# Designing a Nanobody Against a TetR-Type HTH Domain Protein

The target is an HTH tetR-type domain-containing protein from Actinomycetes, and the binder is a nanobody, numbered sequentially along the chain shown.

Target sequence: MARRRGWNGAPPASDEEASRRIVDTAVRLIAETGSDVSLAQVAASLGVIRQTVYRYYPTADALMRAAAIASVDGFLDRLTEAVRGMRDPAEAMAEAVMFTLRDVVRTPHLGILIAQPYAHTHPENLTSEEAQVFGVRMLERFDVDWAEYGFADESARHDLVEFLLRVLLSFFVAPNVPSRSDDELKSFIKRWVGGAILAQKR

Starting binder sequence: DVQLVESGGGLVQPGGSLRLSCAASESISKYLLMAWYRQGPGEQRELVAVISNFGFTNYADSVKGRFTISRDNAKNMVYLLMSNLRPEDTAVYYCNRPFQSPWGQGTQVTVSS

Predicted structure:
């Protein structure tokens, strides 16, 4: 009858804590394996039975979606550091795009969430509501005064986010024609994407 | 769906080298990420190396400095050059796009004296 103590001897104090620890474990396992994780793998890592995990996340797809959403904050924190102190929107955006293209090899599941959404239960379009919310949060991390450059209105910022998502998707699905070094690619982005941003200044 | 076929595995002594190949049945230029994974006996499949269409790479700590991933989009090929092989590198090696299924049959790499 002796059961192993669940949660490796440290049970959560609330359902909210339990849910959060399940997702954090999934994020860690995804990062370690580079692959989807099953409910069984997460349960084993937490020292619980599968039914315990199922109570909070009834399918692997639900857990993977929650893990992807949780990973956005980590990406945004890293992005914030990459563009810290940059007040010129063209320079900051060129750096942010380059950071995103580099970081995707470190967090492949974010690339799937943004660019190849068929890994989601409902992966239908390039400019999903989730991607828009993510993009607006990204702009808020910059040290750029967006209002000064023509983006005071919420609709103007949403338009910018859509434009940037379409540019990123283009790089995701049809990169490297022509091939460019990192510096050449950054200069290309600064000239064309940065130029478009600066042109919106009133 | 793309078909991905791994080859180039074999038996090699510690310290040796192998070059794995992954042949795709269609253009891989539209896939941002290509990756090599491995699965040792009784282990979970783990990510070994990732390469983007821009040539950015990332490696598992256990293989960094010893393995090199590359891709040739014109030939629809992905490669893994493995150097200074160790017994712990023994595994079936798979290529895929991250988080995609189904998996191919893989190619066996055995590092043994």
């Amino acid at each position: 009858m002796a059961r192993r103590r669940g949660w490796n001897g440290a049970p959560p104090a609330s359902d909210e804590e339990a849910s959060r620890r399940i997702v954090d474990t999934a994020v860690r396992l995804i990062a370690e394996t580079g692959s989807d994780v099953s409910l069984a793998q997460v349960a084993a890592s937490l020292g619980v039975i599968r039914q315990t995990v199922y109570r909070y996340y009834p399918t692997a797809d639900a857990l993977m979606r929650a893990a992807a959403i949780a990973s956005v904050d980590g990406f945004l924190d890293r992005l914030t550091e990459a563009v810290r102190g940059m007040r010129d929107p063209a320079e900051a955006m060129a750096e942010a795009v380059m950071f995103t293209l580099r970081d995707v090899v470190r967090t492949p599941h974010l690339g799937i969430l943004i660019a190849q959404p068929y890994a989601h239960t409902h992966p239908e379009n390039l400019t999903s509501e989730e991607a828009q919310v993510f993009g607006v949060r990204m702009l808020e991390r910059f040290d750029v005064d967006w209002a000064e450059y023509g983006f005071a209105d919420e609709s103007a910022r949403h338009d910018l986010v859509e434009f940037l998502l379409r540019v990123l998707l283009s790089f995701f699905v049809a990169p490297n024609v022509p091939s460019r070094s990192d510096d050449e690619l950054k200069s290309f982005i600064k000239r064309w994407v940065g130029g478009a941003i600066l042109a919106q200044k009133r | 769906d793309v078909q991905l076929v791994e080859s180039g595995g074999g038996l090699v002594q510690p310290g040796g080298s192998l070059r794995l190949s992954c042949a795709a049945s269609e253009s891989i230029s539209k896939y941002l990420l290509m990756a090599w994974y491995r699965q040792g006996p009784g282990e979970q499949r783990e990510l070994v190396a990732v390469i983007s269409n821009f040539g950015f790479t990332n490696y598992a700590d256990s293989v960094k400095g010893r393995f090199t991933i590359s891709r040739d989009n014109a030939k629809n090929m992905v490669y893994l050059l493995m150097s200074n092989l160790r017994p712990e590198d023994t595994a079936v090696y798979y290529c895929n796009r991250p988080f995609q299924s189904p998996w191919g049959q893989g190619t066996q790499v055995t590092v043994s004296s």

All structures and binding effects described here are computed estimates, not measurements, and only experiments could confirm them.

1. The first variant carries two substitutions in the binder, Phe54→Leu in CDR2 and Phe99→Gly in CDR3. It outperforms the starting design in silico and becomes the working design. Phe54 packed on target residues Leu101, Phe171, Asn176 and Leu185; Leu54 keeps the first two. Phe99 had broad contacts, from Ile30 to Ile112, whereas Gly99 forms a backbone-to-backbone hydrogen bond with target Gly34. Binder Arg45 also gains hydrogen bonds to Ser35 and to the backbone of Thr33. Perhaps the small glycine lets the two chains approach more closely, though the pair was only tested together.

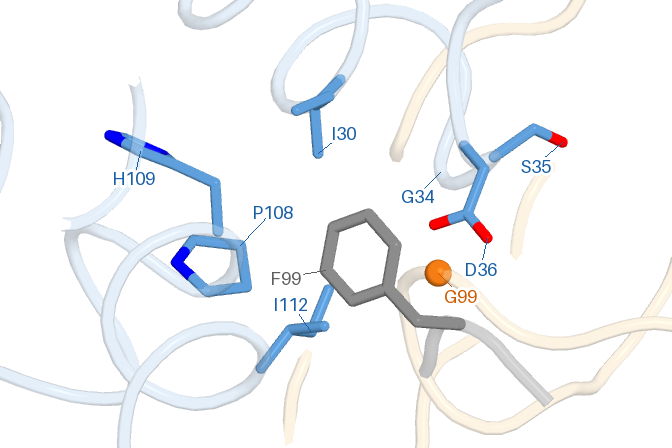
Close-up of Phe99→Gly with target residues Ile30, Gly34, Ser35, Asp36, Pro108, His109 and Ile112; the old side chain is gray, the new one orange and the target blue. Throughout, dashed lines are the polar contacts of just the one model drawn; the text counts only contacts that most of the models share.

2. Next come two neighbouring CDR3 substitutions, Gln100→Glu and Ser101→Thr. Predicted affinity is essentially unchanged, so the working design stays as it was. Gln100 makes only slight contact with target Gly34, and Glu100 makes equally slight contact with Pro117. Residue 101 has no steady contact in either form. Arg45 loses its hydrogen bond to Ser35, apparently at little cost. The likely reason for the flat result is that neither side chain does much at the interface.

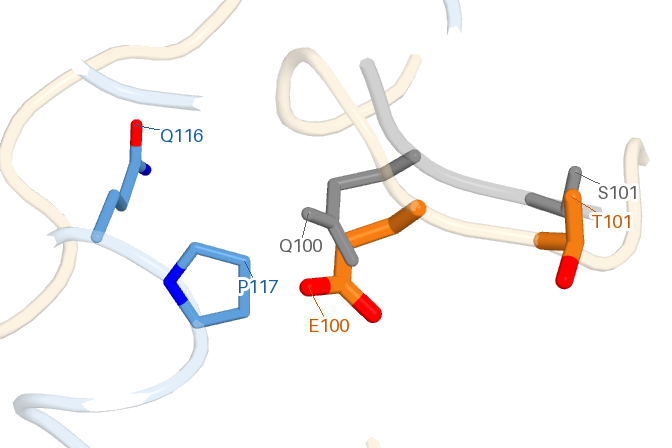
Close-up of Gln100→Glu and Ser101→Thr, with target residues Gln116 and Pro117.

3. This variant combines Lys30→Tyr and Leu33→Ser in CDR1 with Gly99→Glu in CDR3. The modelled interface deteriorates sharply, and the substitutions are dropped. Leu33 packed on target Val104, Val105 and Pro108; Ser33 only grazes the two valines. Tyr30 gains packing on Val173, and Glu99 packs on Ile30, Pro108 and His109, with a hydrogen bond to His109. Those gains come as the Gly99 backbone bond to Gly34 disappears and Leu54 lets go of Phe171. A small, polar serine probably suits the greasy patch around Val104 poorly, but three changes at once leave the blame shared.

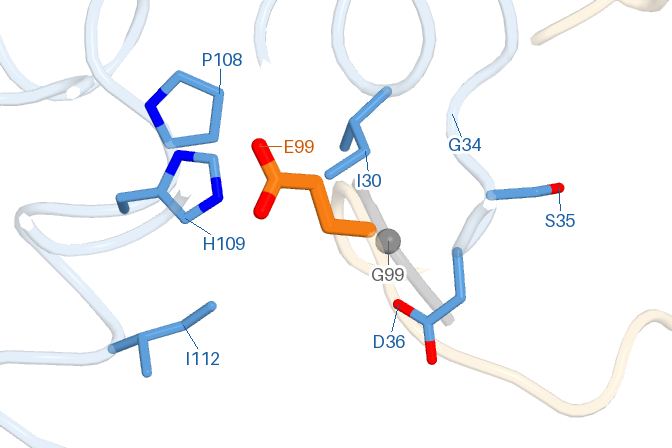
Close-up of Gly99→Glu, with target residues Ile30, Gly34, Ser35, Asp36, Pro108, His109 and Ile112.

4. Here Tyr31→Leu in CDR1 is paired with Ser52→Tyr in CDR2. The variant is predicted to be strongly harmful, and the working design is kept. Beforehand, Tyr31 lightly touched target Phe172 and Ser52 lightly touched Val105. The model finds no dependable placement for the new binder, so there are no new contacts to compare. One possibility is that the much larger tyrosine at 52 does not fit where a serine did.

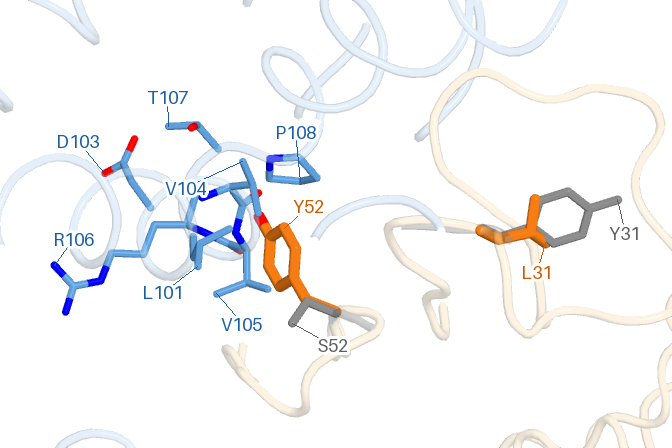
Close-up of Ser52→Tyr and Tyr31→Leu, laid onto the earlier design's pose, with target residues Leu101, Asp103, Val104, Val105, Arg106, Thr107 and Pro108.

5. Three substitutions arrive together: Ser29→Ala and Tyr31→Phe in CDR1, and Gln100→Ala in CDR3. Predicted affinity increases, and all three are carried forward into a new working design. Ala29 keeps the serine's light touch on target Val173 and Pro175. Phe31 brushes His120 instead of Phe172, while Ala100 stays lightly against Gly34. Each new side chain is less polar than the old one, but contacts this slight do not explain the gain.

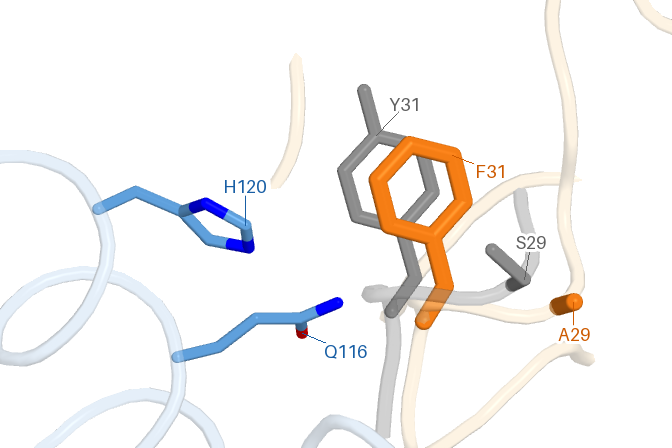
Close-up of Ser29→Ala and Tyr31→Phe, with target residues Gln116 and His120.

6. Two adjacent CDR2 positions change, Ser52→Leu and Asn53→Lys. This variant falls far below the working design in silico and is set aside. Asn53 uses its side chain to hydrogen-bond the backbone of target Phe172 and also packs on Pro175. Lys53 bonds to the backbone of Val173 instead, packing there and on Ala174, while Leu52 packs on Val104. Elsewhere, Leu33 loses Val104, Gln44 loses its hydrogen bond to Glu32, and Arg45 loses the one to the Thr33 backbone. The bulkier side chains may gain local contact at the expense of their neighbours.

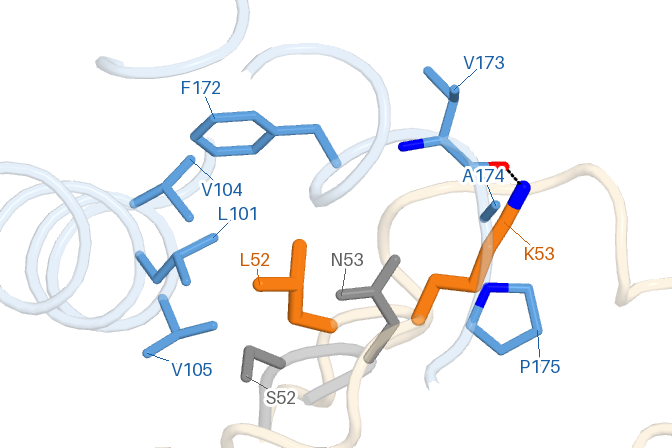
Close-up of Asn53→Lys and Ser52→Leu, with target residues Leu101, Val104, Val105, Phe172, Val173, Ala174 and Pro175.

7. One substitution is made in each loop: Leu33→Phe in CDR1, Phe56→Leu in CDR2 and Pro98→Glu in CDR3. The variant underperforms in silico, and nothing is carried forward. Phe33 moves from target Val104, Val105 and Pro108 to Gly111 and Ile112. Leu56 keeps Leu101 and Arg102 but gives up Val105 and Asp182, as might be expected of a smaller side chain. Glu98 trades Pro108 and Ile112 for Ala115. The separate costs cannot be divided.

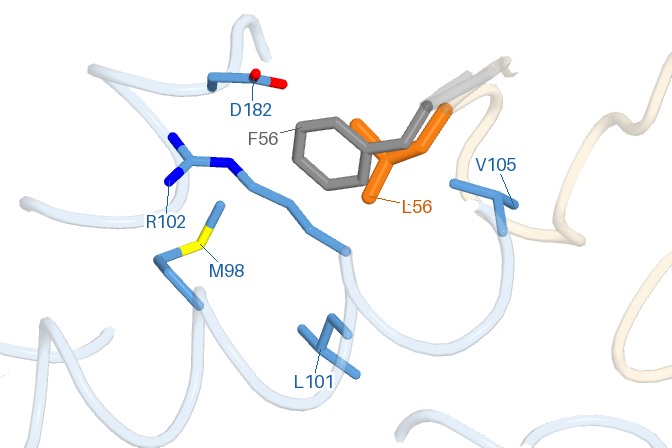
Close-up of Phe56→Leu, with target residues Met98, Leu101, Arg102, Val105 and Asp182.

8. This variant pairs Leu32→Asn in CDR1 with Phe56→Tyr in CDR2. The modelled interface improves, and both substitutions enter the working design. Asn32 still packs on target Phe172 but no longer on Val104. Tyr56 retains all the packing of the phenylalanine, on Leu101, Arg102, Val105 and Asp182, and adds a hydrogen bond to Asp182. A plausible reason is that tyrosine keeps the aromatic ring while its hydroxyl offers the acidic residue a polar partner, although Asn32 may contribute too.

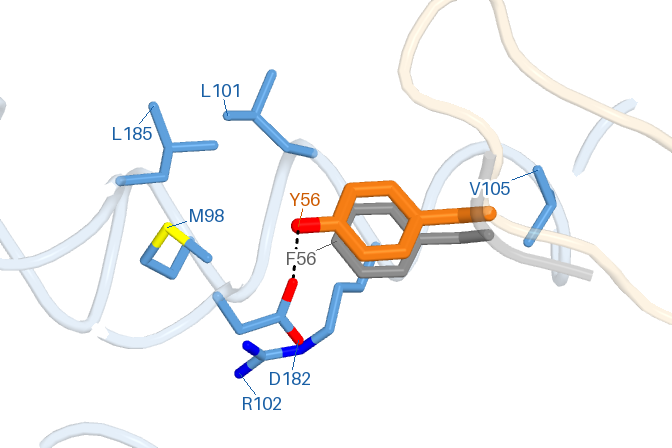
Close-up of Phe56→Tyr, with target residues Met98, Leu101, Arg102, Val105, Asp182 and Leu185.

9. Two modest enlargements follow, Ala29→Leu in CDR1 and Val50→Ile in CDR2. Predicted affinity decreases, and the working design is retained. On paper the contacts grow: Leu29 packs on target Pro175, where the alanine had only grazed Val173, and Ile50 keeps Val105 while adding Pro108. Leu33, however, loses its own packing on Pro108. The added bulk may be disturbing a neighbour that was already well placed, but the contacts alone do not settle it.

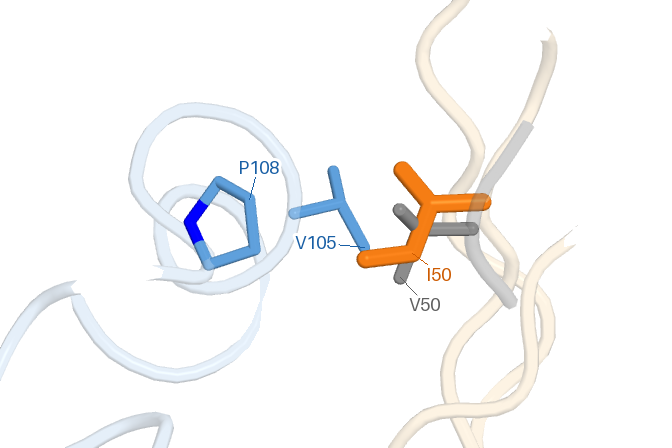
Close-up of Val50→Ile, with target residues Val105 and Pro108.

10. Asn32→Gly in CDR1 is tried with Asn53→Arg in CDR2. The modelled interaction gets much weaker, so neither is kept. Asn32 packed on target Phe172, and Gly32, having no side chain, only skims it. Arg53 hydrogen-bonds the backbone of Val173 rather than that of Phe172, and packs on Val173 and Pro175. The missing side chain at 32 probably contributes, but the effect of the longer, charged one at 53 cannot be separated from it.

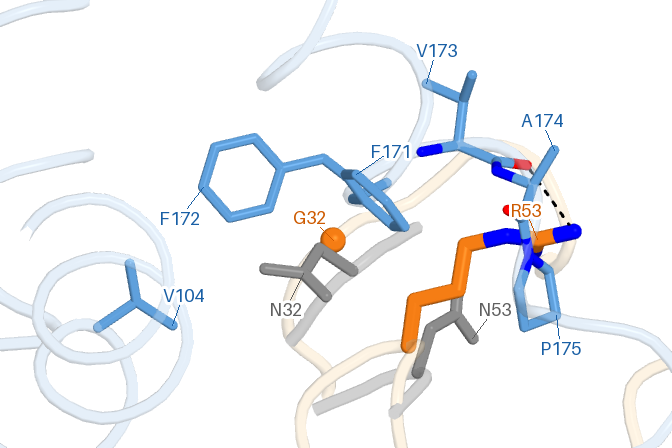
Close-up of Asn53→Arg and Asn32→Gly, with target residues Val104, Phe171, Phe172, Val173, Ala174 and Pro175.

11. The next variant holds Leu33→Tyr in CDR1 plus Leu54→Met and Tyr56→Phe in CDR2. It is predicted to be severely harmful and goes no further. Tyr33 actually adds target Val105 to its packing, and Met54 exchanges Leu101 for Asn176 and Leu185. Phe56 packs on several helix residues, including Met98 and Leu185, yet without a hydroxyl it cannot keep the hydrogen bond to Asp182. Asn53 also loses its bond to the Phe172 backbone. Losing polar anchors may outweigh the extra packing.

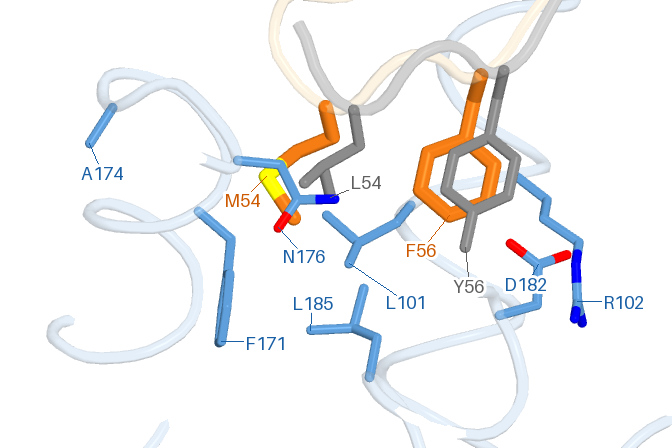
Close-up of Tyr56→Phe and Leu54→Met, with target residues Leu101, Arg102, Phe171, Ala174, Asn176, Asp182 and Leu185.

12. Now Tyr56→Val in CDR2 is joined by Pro98→Met and Gly99→Gln in CDR3. The modelled interface deteriorates badly, and the working design stands. Val56 reaches only target Arg102 and Val105. Met98 and Gln99 make just light contacts, and the Gly99 backbone bond to Gly34 is gone. The whole binder sits differently: Tyr37 gains a hydrogen bond to the Gly34 backbone, while Arg45 loses both of its bonds. Valine's small, nonpolar side chain cannot replace the tyrosine's ring and hydroxyl, which is probably part of the cause.

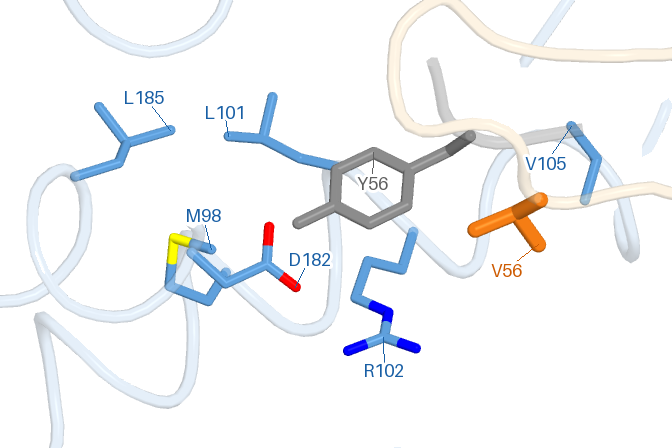
Close-up of Tyr56→Val, with target residues Met98, Leu101, Arg102, Val105, Asp182 and Leu185.

13. Two lysines are introduced, Tyr56→Lys in CDR2 and Pro98→Lys in CDR3. In silico the variant underperforms by a wide margin and is not adopted. The working design has Tyr56 on target Leu101, Arg102, Val105 and Asp182, and Pro98 on Pro108 and Ile112. With the lysines, the model offers no trustworthy pose, so the contacts cannot show what fails. Charged side chains are presumably a poor exchange for an aromatic ring and a compact nonpolar residue.

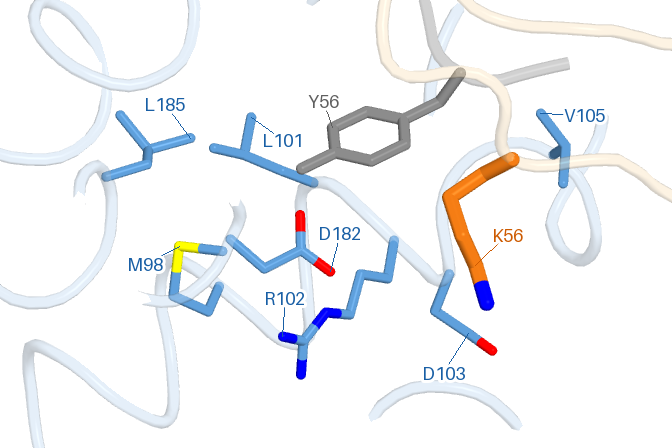
Close-up of Tyr56→Lys, with target residues Met98, Leu101, Arg102, Asp103, Val105, Asp182 and Leu185.

14. Both changes in this variant fall in CDR2, Asn53→Ser and Tyr56→Val. Predicted affinity drops steeply, leaving the working design in place. Ser53 loses the hydrogen bond to the backbone of target Phe172 and only lightly touches Pro175 and Asn176. Val56 again holds Arg102 and Val105 but not Leu101 or Asp182. Both replacements are smaller, and the likely result is too little contact along this loop.

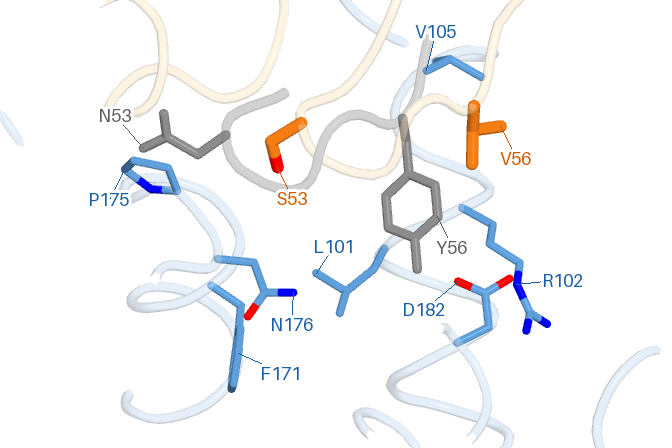
Close-up of Tyr56→Val and Asn53→Ser, with target residues Leu101, Arg102, Val105, Phe171, Pro175, Asn176 and Asp182.

15. The last variant combines Tyr56→Ala in CDR2 with Pro98→Ile in CDR3. It is predicted to be very harmful, and it is not carried forward. Ala56 keeps packing on target Arg102 and Val105 but loses Leu101 and Asp182, and Ile98 keeps Ile112 but not Pro108. The binder's pose moves, with Asn32 leaving Phe172 and Leu33 leaving Pro108. Alanine's small side chain probably gives up too much, though Ile98 may add to the damage.

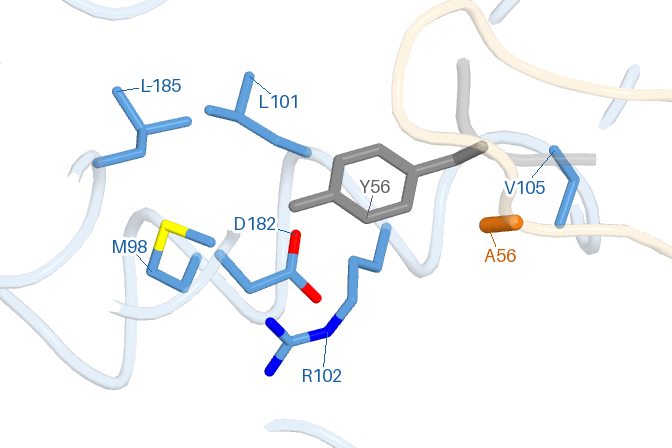
Close-up of Tyr56→Ala, with target residues Met98, Leu101, Arg102, Val105, Asp182 and Leu185.

The best design overall is the one reached with Leu32→Asn and Phe56→Tyr, built on the two earlier gains. It is predicted to be far better than the starting design.

Final binder sequence: DVQLVESGGGLVQPGGSLRLSCAASESIAKFNLMAWYRQGPGEQRELVAVISNLGYTNYADSVKGRFTISRDNAKNMVYLLMSNLRPEDTAVYYCNRPGASPWGQGTQVTVSS

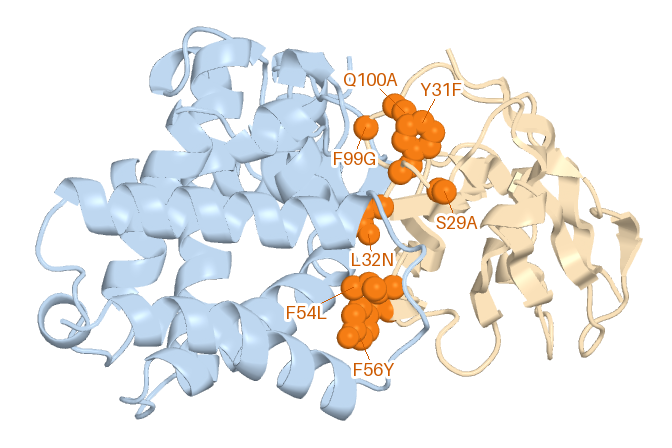
The whole final complex, with the target pale blue, the binder pale orange and the side chains that differ from the start shown as orange spheres.

What does this target want from a binder? The predictions favor a tyrosine at binder position 56, where an aromatic ring can pack on target Leu101, Arg102 and Val105 and a hydroxyl can accompany a hydrogen bond to Asp182. Every variant that replaced Tyr56 scored far worse, though always with other changes present. At 53 they favor asparagine, bonded to the Phe172 backbone; lysine, arginine and serine all appeared in much weaker variants.

Near target Val104 and Pro108, the predictions favor leucine at 33 and proline at 98, both nonpolar, and a valine at 50 rather than a larger isoleucine. Glycine at 99 goes with the backbone bond to Gly34, and glutamate or glutamine there coincided with its loss. Leucine at 54 and asparagine at 32 belong to the best design, but their own shares are unproven. In the framework, Gln44, Arg45 and Leu47 hold the stretch from Glu32 to Ser35 and are worth preserving.

What the predictions advise against is bulk at 52, charge at 98, and small side chains at 56. Positions 29, 31 and 100 touch the target only lightly, yet changes there were not always neutral. Since most substitutions were tested in groups, single changes would be the natural next check.